# A nanobody against the strands and loops of a DUF5659 protein

An arginine sat in a loop at one side of this binding site, ringed by acidic side chains from the starting nanobody. Beside it ran strands rich in aromatic residues, which the nanobody met mainly with CDR3, its third binding loop. The target was a DUF5659 domain-containing protein from Eubacteriales, and the sequence used may represent just one domain of it.

Target sequence: MGNSKYFYCYSYKLMCFLKSYGFRYVFKGKNSNSKSTYYAFKKSVDLDNVIILWNTIKYKLKEHKE

Starting nanobody: QVQLVESGGGLAKPGGSLRLSCVATGTSNPIGLMGWYRQAPGKDRELVAEIDNDGDTDYADSVKGRFTISRDDAKNAVYLQMSDLKSEDTAVYYCNIYVEVIRGGQYDIEEYWGQGTRVTVSS

A model of the two together, with the target as the first chain:
């Protein structure tokens, strides 16, 4: 169920990528079970588009590996 | 229930100073991003300054070098030190915070707003 107003980002690299495009997390916390740091971003169409861009770049970089 | 109490507004002369305070009550949960927004008559509300969990800050261009945001997590408080005030700083100032909450055994984030404190800068 996608009811949350927030995207919970567990990737430091993705967090840095989002920040470079002018997005700011509204909360930084730790998952109590995994001890992993997470960054909560408000969901928006612009945020989704940048996440799609991120995934596209990662996919293209994997295609170059031999 | 979380409540935000703003104070420190009022009248100032150009070049003067004011210090705004916002205290969150009704929660012991961690507070995330804290910020100040303002709204002048007939205008949209705009971001003035914000400060995150790590103390990293961001400011509107119009207030850089004149305003300083700070936080005191022991008091659940955020402050805005306003210096070199100008007539264009006249507005109602609103405190905004994000708080981690637990709903049905799951973590979520809630956004809260204060009622506003008026700042008037006039010669």
């Amino acid at each position: 169920m996608g009811n949350s107003k927030y995207f919970y980002c567990y990737s430091y690299k993705l967090m840095c990528f989002l920040k470079s495009y002018g997005f700011r997390y509204v909360f930084k916390g730790k998952n109590s079970n995994s001890k992993s740091t997470y960054y909560a971003f408000k969901k928006s169409v612009d945020l989704d588009n940048v996440i799609i861009l991120w995934n596209t770049i990662k996919y293209k970089l994997k295609e170059h590996k031999e | 229930q979380v409540q935000l109490v703003e104070s420190g507004g009022g009248l100032a002369k150009p070049g003067g100073s004011l210090r705004l305070s916002c205290v969150a009550t009704g929660t012991s949960n961690p507070i995330g991003l804290m910020g100040w927004y303002r709204q002048a008559p007939g205008k949209d509300r705009e971001l003035v300054a914000e400060i995150d969990n790590d103390g990293d800050t961001d400011y509107a261009d119009s207030v850089k070098g004149r305003f300083t945001i700070s936080r005191d997590d022991a008091k659940n408080a955020v402050y805005l030190q306003m210096s070199d005030l100008k007539s264009e700083d006249t507005a109602v100032y609103y405190c905004n915070i994000y708080v981690e909450v637990i709903r049905g055994g799951q973590y979520d984030i809630e956004e809260y707003w204060g009622q506003g404190t008026r700042v008037t800068v006039s010669s």

All structures and binding outcomes described here came from computation, and none was measured. A script chose the mutations, and each variant was built on and compared with the incumbent, the best design so far. Numbering is sequential along each chain rather than by an antibody scheme, and mutations always refer to the nanobody.

## CDR3 and the flanking loops

Y107G, in CDR3, was predicted to be advantageous, and the variant became the incumbent. The tyrosine had only grazed the target's Y8 and S32, whereas the glycine backbone hydrogen-bonded to target Y8 and Y38. Nearby, binder G105 gained hydrogen bonds to target S32 and binder Q106 settled against target Y8, although binder E111 lost its salt bridge to target K42. Removing the bulky ring probably let the loop bring its main chain closer to the surface.

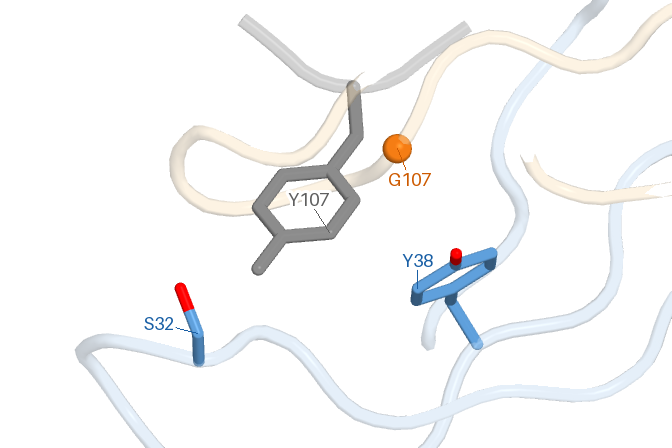
Y107G beside target S32 and Y38, with the old side chain in gray, the new residue in orange and the target's residues in blue. Throughout, dashed lines are the polar contacts of just the one model drawn; a bond that most other predictions lack is treated as absent in the text.

T57Q, in CDR2, was predicted to be tolerated but offered no gain, so it was not kept. Both threonine and glutamine merely brushed the target's R24, and the longer side chain found no new partner.

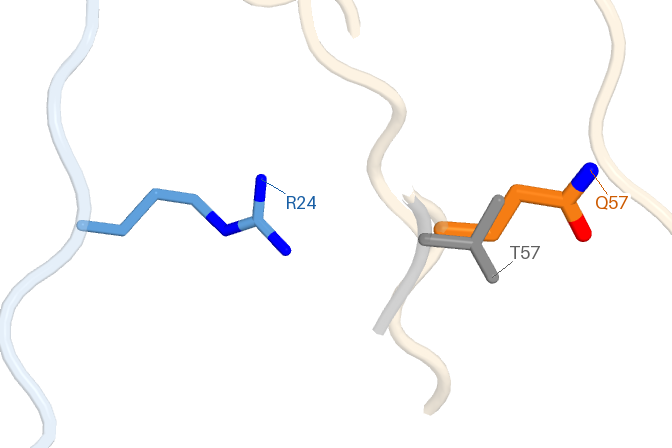
T57Q next to target R24.

For D54F+I109N, the predicted effect was strongly negative. In the incumbent, D54 of CDR2 had a hydrogen bond to target Y25 and a salt bridge to target K28, while I109 of CDR3 lay against the target's Y6, Y8 and F27. The variant could not be placed reliably on the target. Losing a charge pair or putting a polar amide among aromatic rings could each have been responsible.

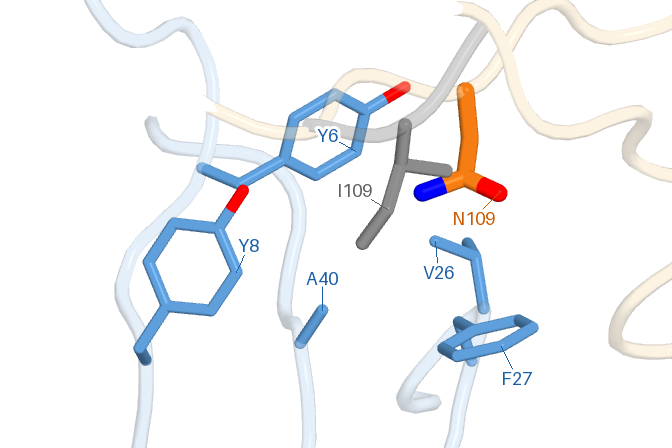
I109N among target Y6, Y8, V26, F27 and A40.

D58Y+Y98T was predicted to be severely damaging. The new CDR2 tyrosine leaned on target R24, which the aspartate had hardly reached. In CDR3, threonine kept contact with target V26 and bonded to its backbone, but lost the tyrosine's packing and hydrogen bond with target K42. Binder L33 also lost its contact with that arginine, binder D52 its salt bridge to it, and binder G107 its bond to target Y38. Neither mutation could be singled out as the cause.

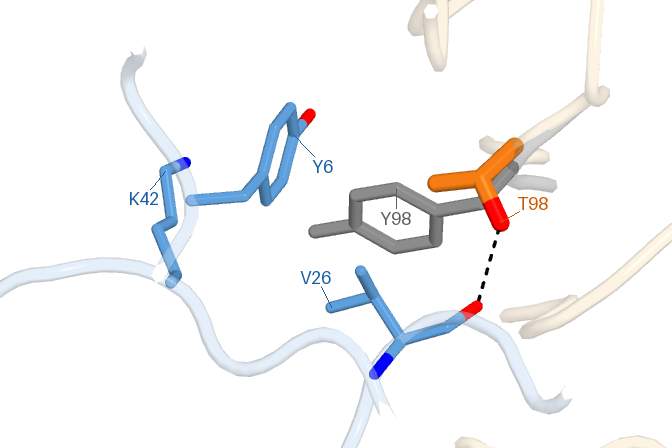
Y98T with target Y6, V26 and K42.

G32S+G105L had a strongly negative predicted effect. G32 in CDR1 had lightly touched target V26 and F27, and G105 in CDR3 had bonded through its backbone to target S32. No trustworthy binding pose emerged for the variant. Either new side chain might have crowded the interface or reshaped its loop.

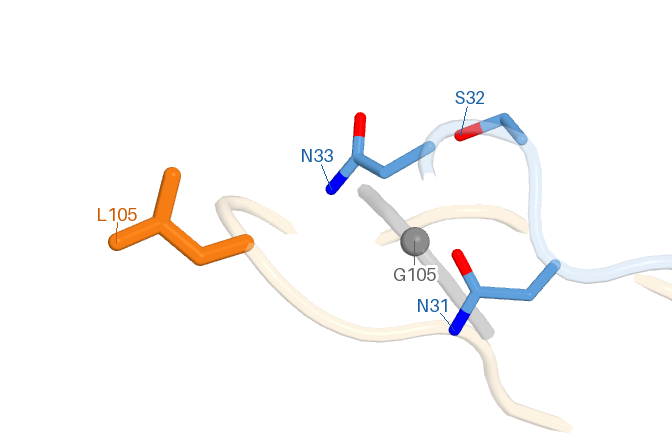
G105L near target N31, S32 and N33, with the variant laid onto the earlier design's pose.

## Along CDR3, facing the tyrosines

G107S+E111R was predicted to be damaging. Serine made no stable target contact where glycine had bonded to target Y8 and Y38, and its neighbours G105 and Q106 let go of target S32 and Y8, respectively. Meanwhile, the new arginine placed a positive charge near the target's positive K42. Both a displaced loop and charge repulsion were plausible causes.

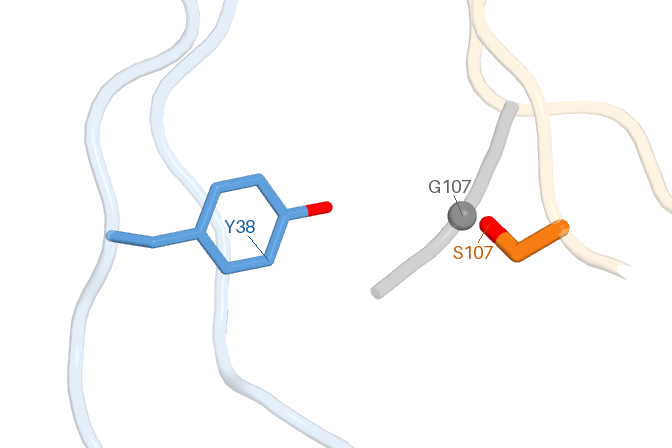
G107S beside target Y38.

With G105N, the predicted effect was neutral and the incumbent stayed. The asparagine traded glycine's bonds to target S32 for bonds to target N31 and N33, while binder G104 picked up S32 instead. Some packing against target Y8 and Y38 was lost, but the loop seemed to compensate by shifting partners.

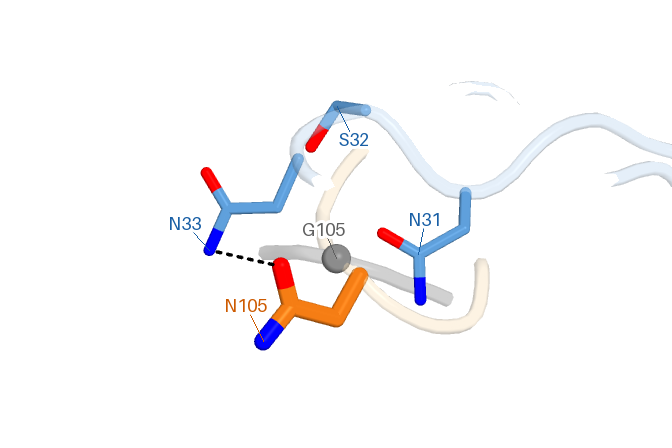
G105N with target N31, S32 and N33.

Q106Y came out as damaging in the prediction. Glutamine had rested against the target's Y8 and Y38 and hydrogen-bonded to its Y10, but tyrosine found no lasting contact. Backbone bonds from binder G105 to target S32 and from binder G107 to target Y38 disappeared too. Even among aromatic neighbours, a rigid ring apparently fitted less well than a slim, flexible amide.

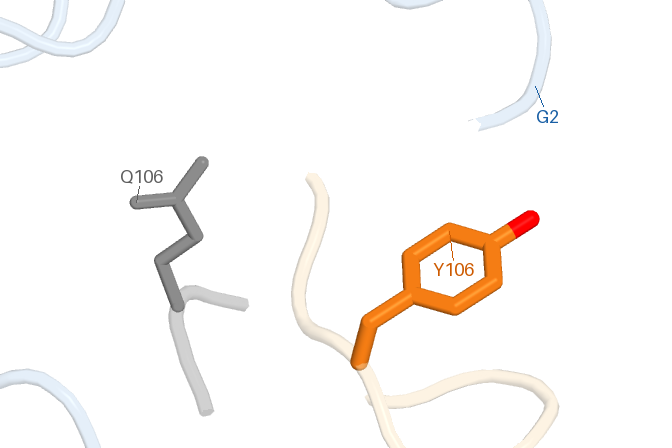
Q106Y and target G2, with the old binder laid onto the new pose.

The predicted effect of I109T was strongly negative, and the variant had no dependable pose. Threonine is branched like isoleucine but smaller and more polar, so it probably could not replace the hydrophobic contact with target Y6, Y8 and F27. This single mutation suggested that I109N might have been enough to explain the earlier result for D54F+I109N.

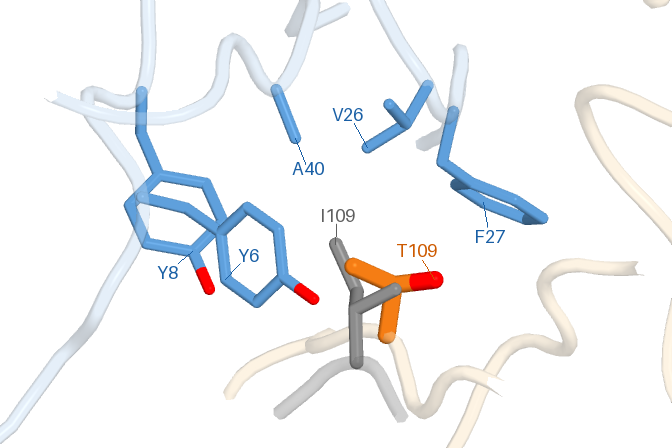
I109T among target Y6, Y8, V26, F27 and A40.

## The target's stretch from R24 to N33

L33A, in CDR1, was predicted to be tolerated, though it did not displace the incumbent. Alanine lost leucine's contact with target R24 but preserved both the packing and the main-chain hydrogen bond with target V26. Elsewhere, binder D58 moved against R24 of the target, and binder G107 lost its bond to target Y38. Backbone pairing may have mattered more here than side-chain size.

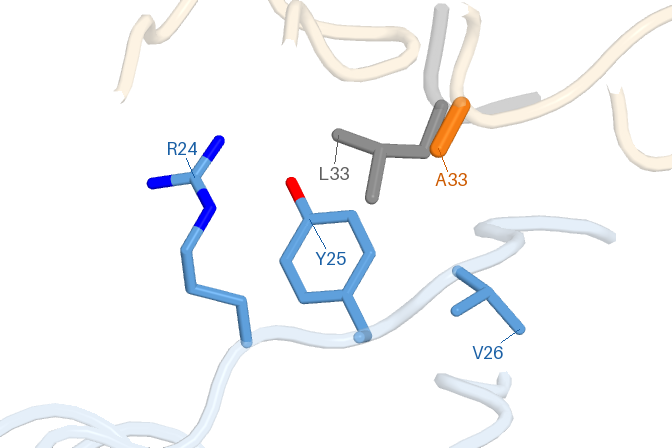
L33A alongside target R24, Y25 and V26.

D58E made little predicted difference and was set aside. The longer acid reached target R24 and formed a salt bridge, while binder D56 gained a backbone bond to that arginine and binder L33 lost contact with it. With several acids already around it, another may have had little to add.

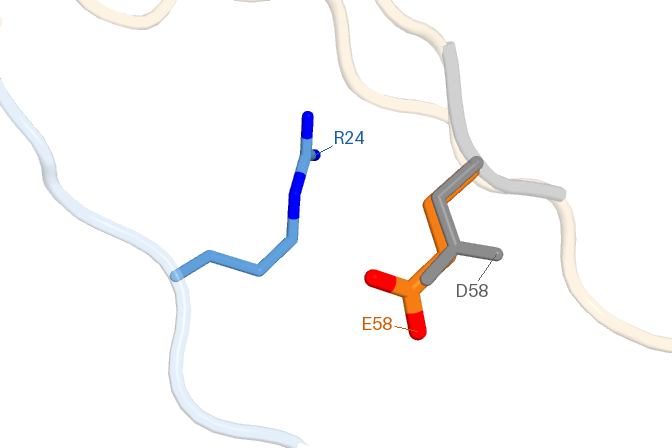
D58E next to target R24.

P30S was predicted to be tolerated, leaving the incumbent in place. Serine lay against target F27 as proline had, suggesting that this CDR1 contact did not depend on proline's rigid ring.

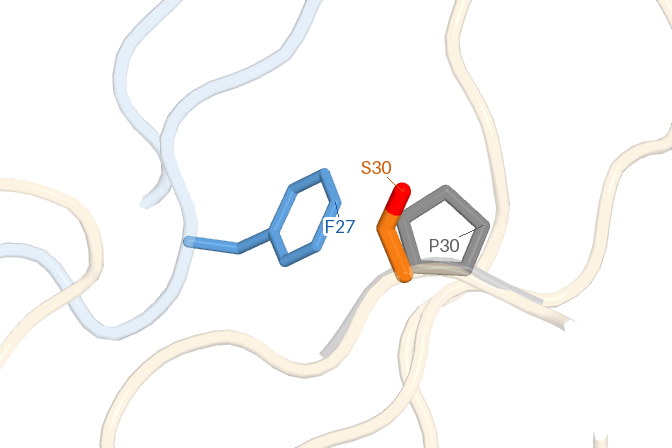
P30S beside target F27.

G105D had a neutral predicted effect and was not carried forward. Like asparagine, aspartate engaged target N31 and left target S32 to binder G104, while binder Q106 and I109 lost some contacts with the target's tyrosines. Glycine was thus not essential at this position, at least when the replacement was small and polar.

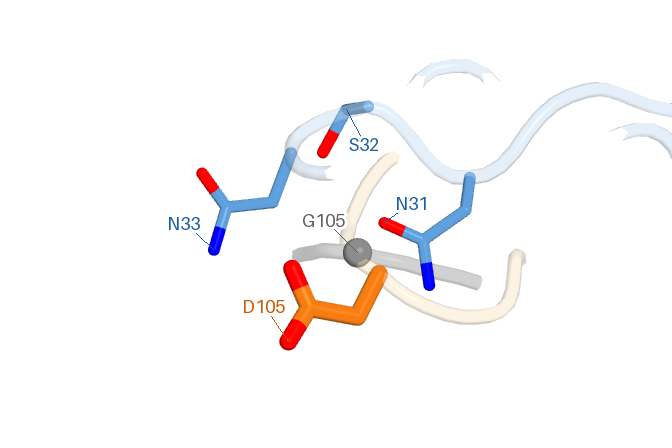
G105D with target N31, S32 and N33.

For P30S+D52T, the predicted effect was positive, and both mutations entered the incumbent. Serine again maintained the contact with target F27. In CDR2, threonine gave up aspartate's salt bridge to target R24 and hydrogen bond to target Y25, but nestled against both residues. Binder D56 took up a salt bridge to the arginine, and binder N53 and D54 gained packing with target F27 and Y25, respectively, although binder I109 slipped off target Y8.

Because P30S alone had been neutral, D52T was the likelier source of the gain, perhaps by seating CDR2 more snugly. It was not tried alone, so cooperation between the two remained possible.

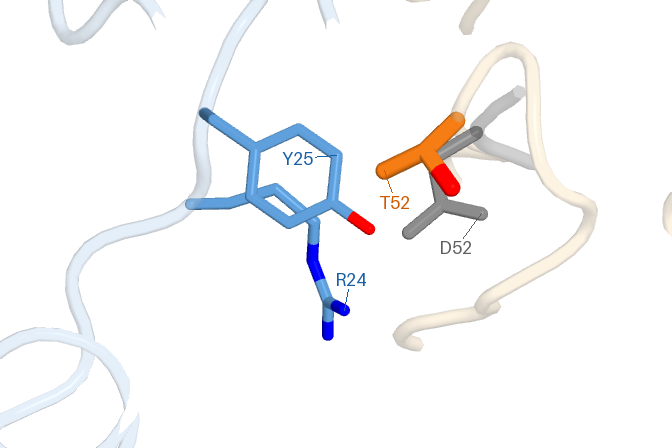
D52T with target R24 and Y25.

## The aromatic strands and their rim

G107D was predicted to be damaging. Aspartate made a hydrogen bond to target S32, but glycine's backbone bonds to target Y8 and Y38 vanished. Binder G105 also parted from target S32, and binder Q106 from target Y8. Tyrosine, serine (in a double mutant) and aspartate had all lacked the glycine's backbone bonds, suggesting that this turn needed the room or flexibility that comes with having no side chain.

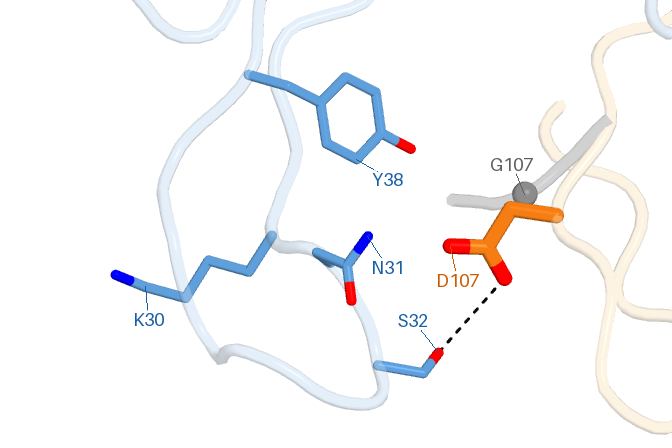
G107D near target K30, N31, S32 and Y38.

I109F had a positive predicted effect and was carried forward. Phenylalanine retained the backbone bond to target Y6 and the contacts with target Y6, V26 and F27, and also reached target A40. Binder G104 and G105 gained backbone bonds to target S32 and N31, respectively, while binder Q106 lost contact with target Y38. The larger hydrophobic side chain probably filled this patch more completely, consistent with the poor predictions for variants carrying threonine or asparagine here.

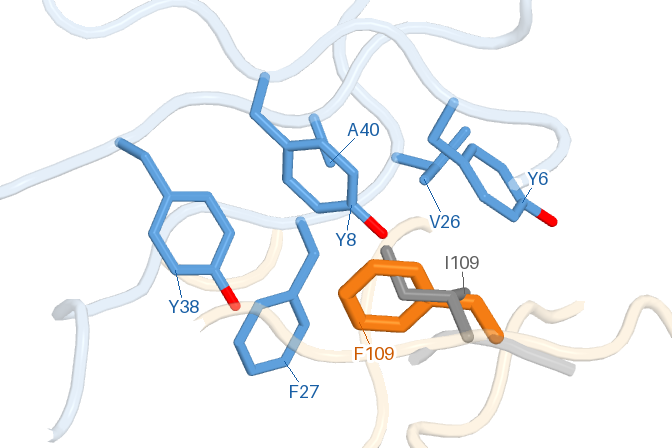
I109F among target Y6, Y8, V26, F27, Y38 and A40.

The predicted effect of E100Y, in CDR3, was negative. Both side chains lay against target F27, so the local contact did not explain the result. Farther along the loop, binder G104 and G105 lost their newly gained bonds and binder Q106 lost its packing with target Y10, hinting that the ring disturbed CDR3 indirectly.

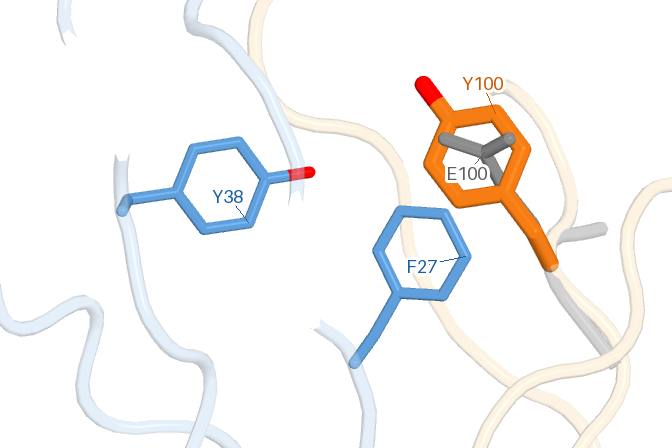
E100Y beside target F27 and Y38.

E50F, in CDR2, was predicted to be tolerated but was not adopted. Phenylalanine still pressed against target R24, though without glutamate's salt bridge. An aromatic face can sit favorably against arginine, and other binder acids nearby may have made this charge dispensable.

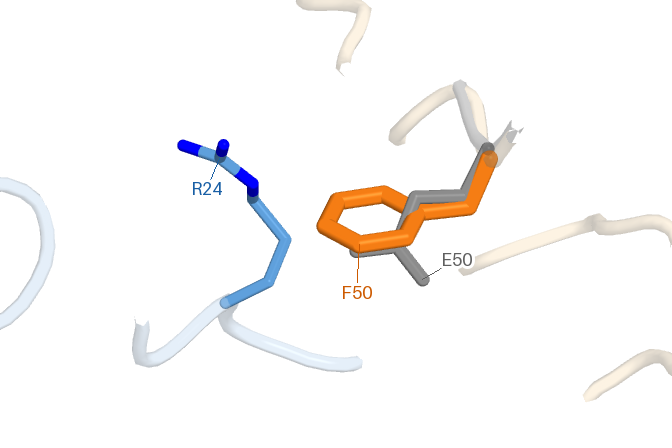
E50F next to target R24.

G104K left the prediction essentially unchanged, and the incumbent stood. Lysine only skimmed target S32, to which the glycine backbone had bonded, and binder G105 lost its bond to target N31. These peripheral bonds seemed to contribute little, which also made their loss a doubtful explanation for E100Y.

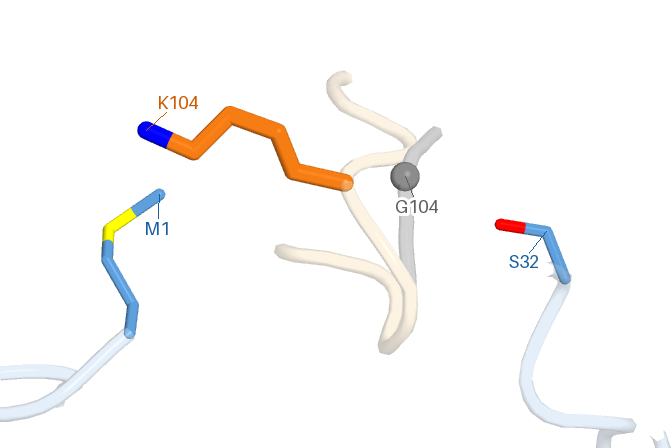
G104K with target M1 and S32.

## The interface as a whole

The best design carried P30S+D52T+Y107G+I109F. It was predicted to be far better than the starting nanobody, and its interface was modelled with confidence.

Final nanobody: QVQLVESGGGLAKPGGSLRLSCVATGTSNSIGLMGWYRQAPGKDRELVAEITNDGDTDYADSVKGRFTISRDDAKNAVYLQMSDLKSEDTAVYYCNIYVEVIRGGQGDFEEYWGQGTRVTVSS

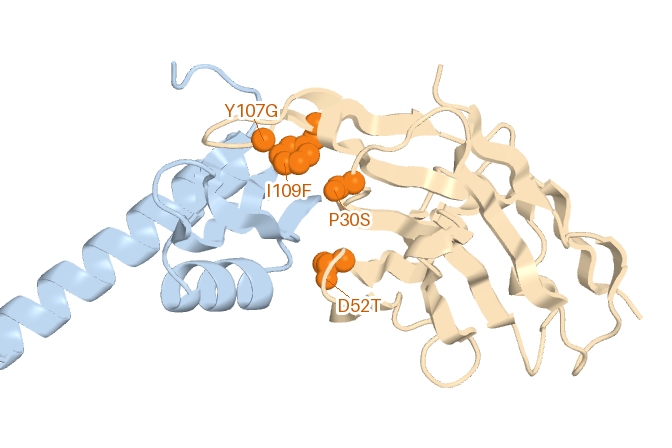
The whole final complex, with the target in pale blue, the binder in pale orange and the side chains that differ from the start as orange spheres.

The predictions favored a CDR3 that lay close against the target's aromatic strands. That meant a large hydrophobic residue at binder position 109, with phenylalanine the best tried, against target Y6, V26, F27 and A40. It also meant glycine at binder position 107, bonding through its backbone to target Y8 and Y38, with glutamine beside it at 106. Binder positions 104 and 105 were more forgiving, accepting lysine and small polar residues, respectively.

Elsewhere, the favored design paired the backbone of binder residue 33 with target V26 and rested binder Y98 on the same valine. It set threonine at binder position 52 against target R24 and Y25, amid CDR2 acids that met the target's K19, R24 and K28. Adding or removing a single salt bridge to that arginine did not reliably change the outcome.

The predictions argued against small polar residues at binder position 109, side chains at 107, and tyrosine at 100 or 106. On the less certain evidence of paired mutations, they also cautioned against removing the binder's acid at 54, shortening its Y98, or placing a positive charge next to the target's K42.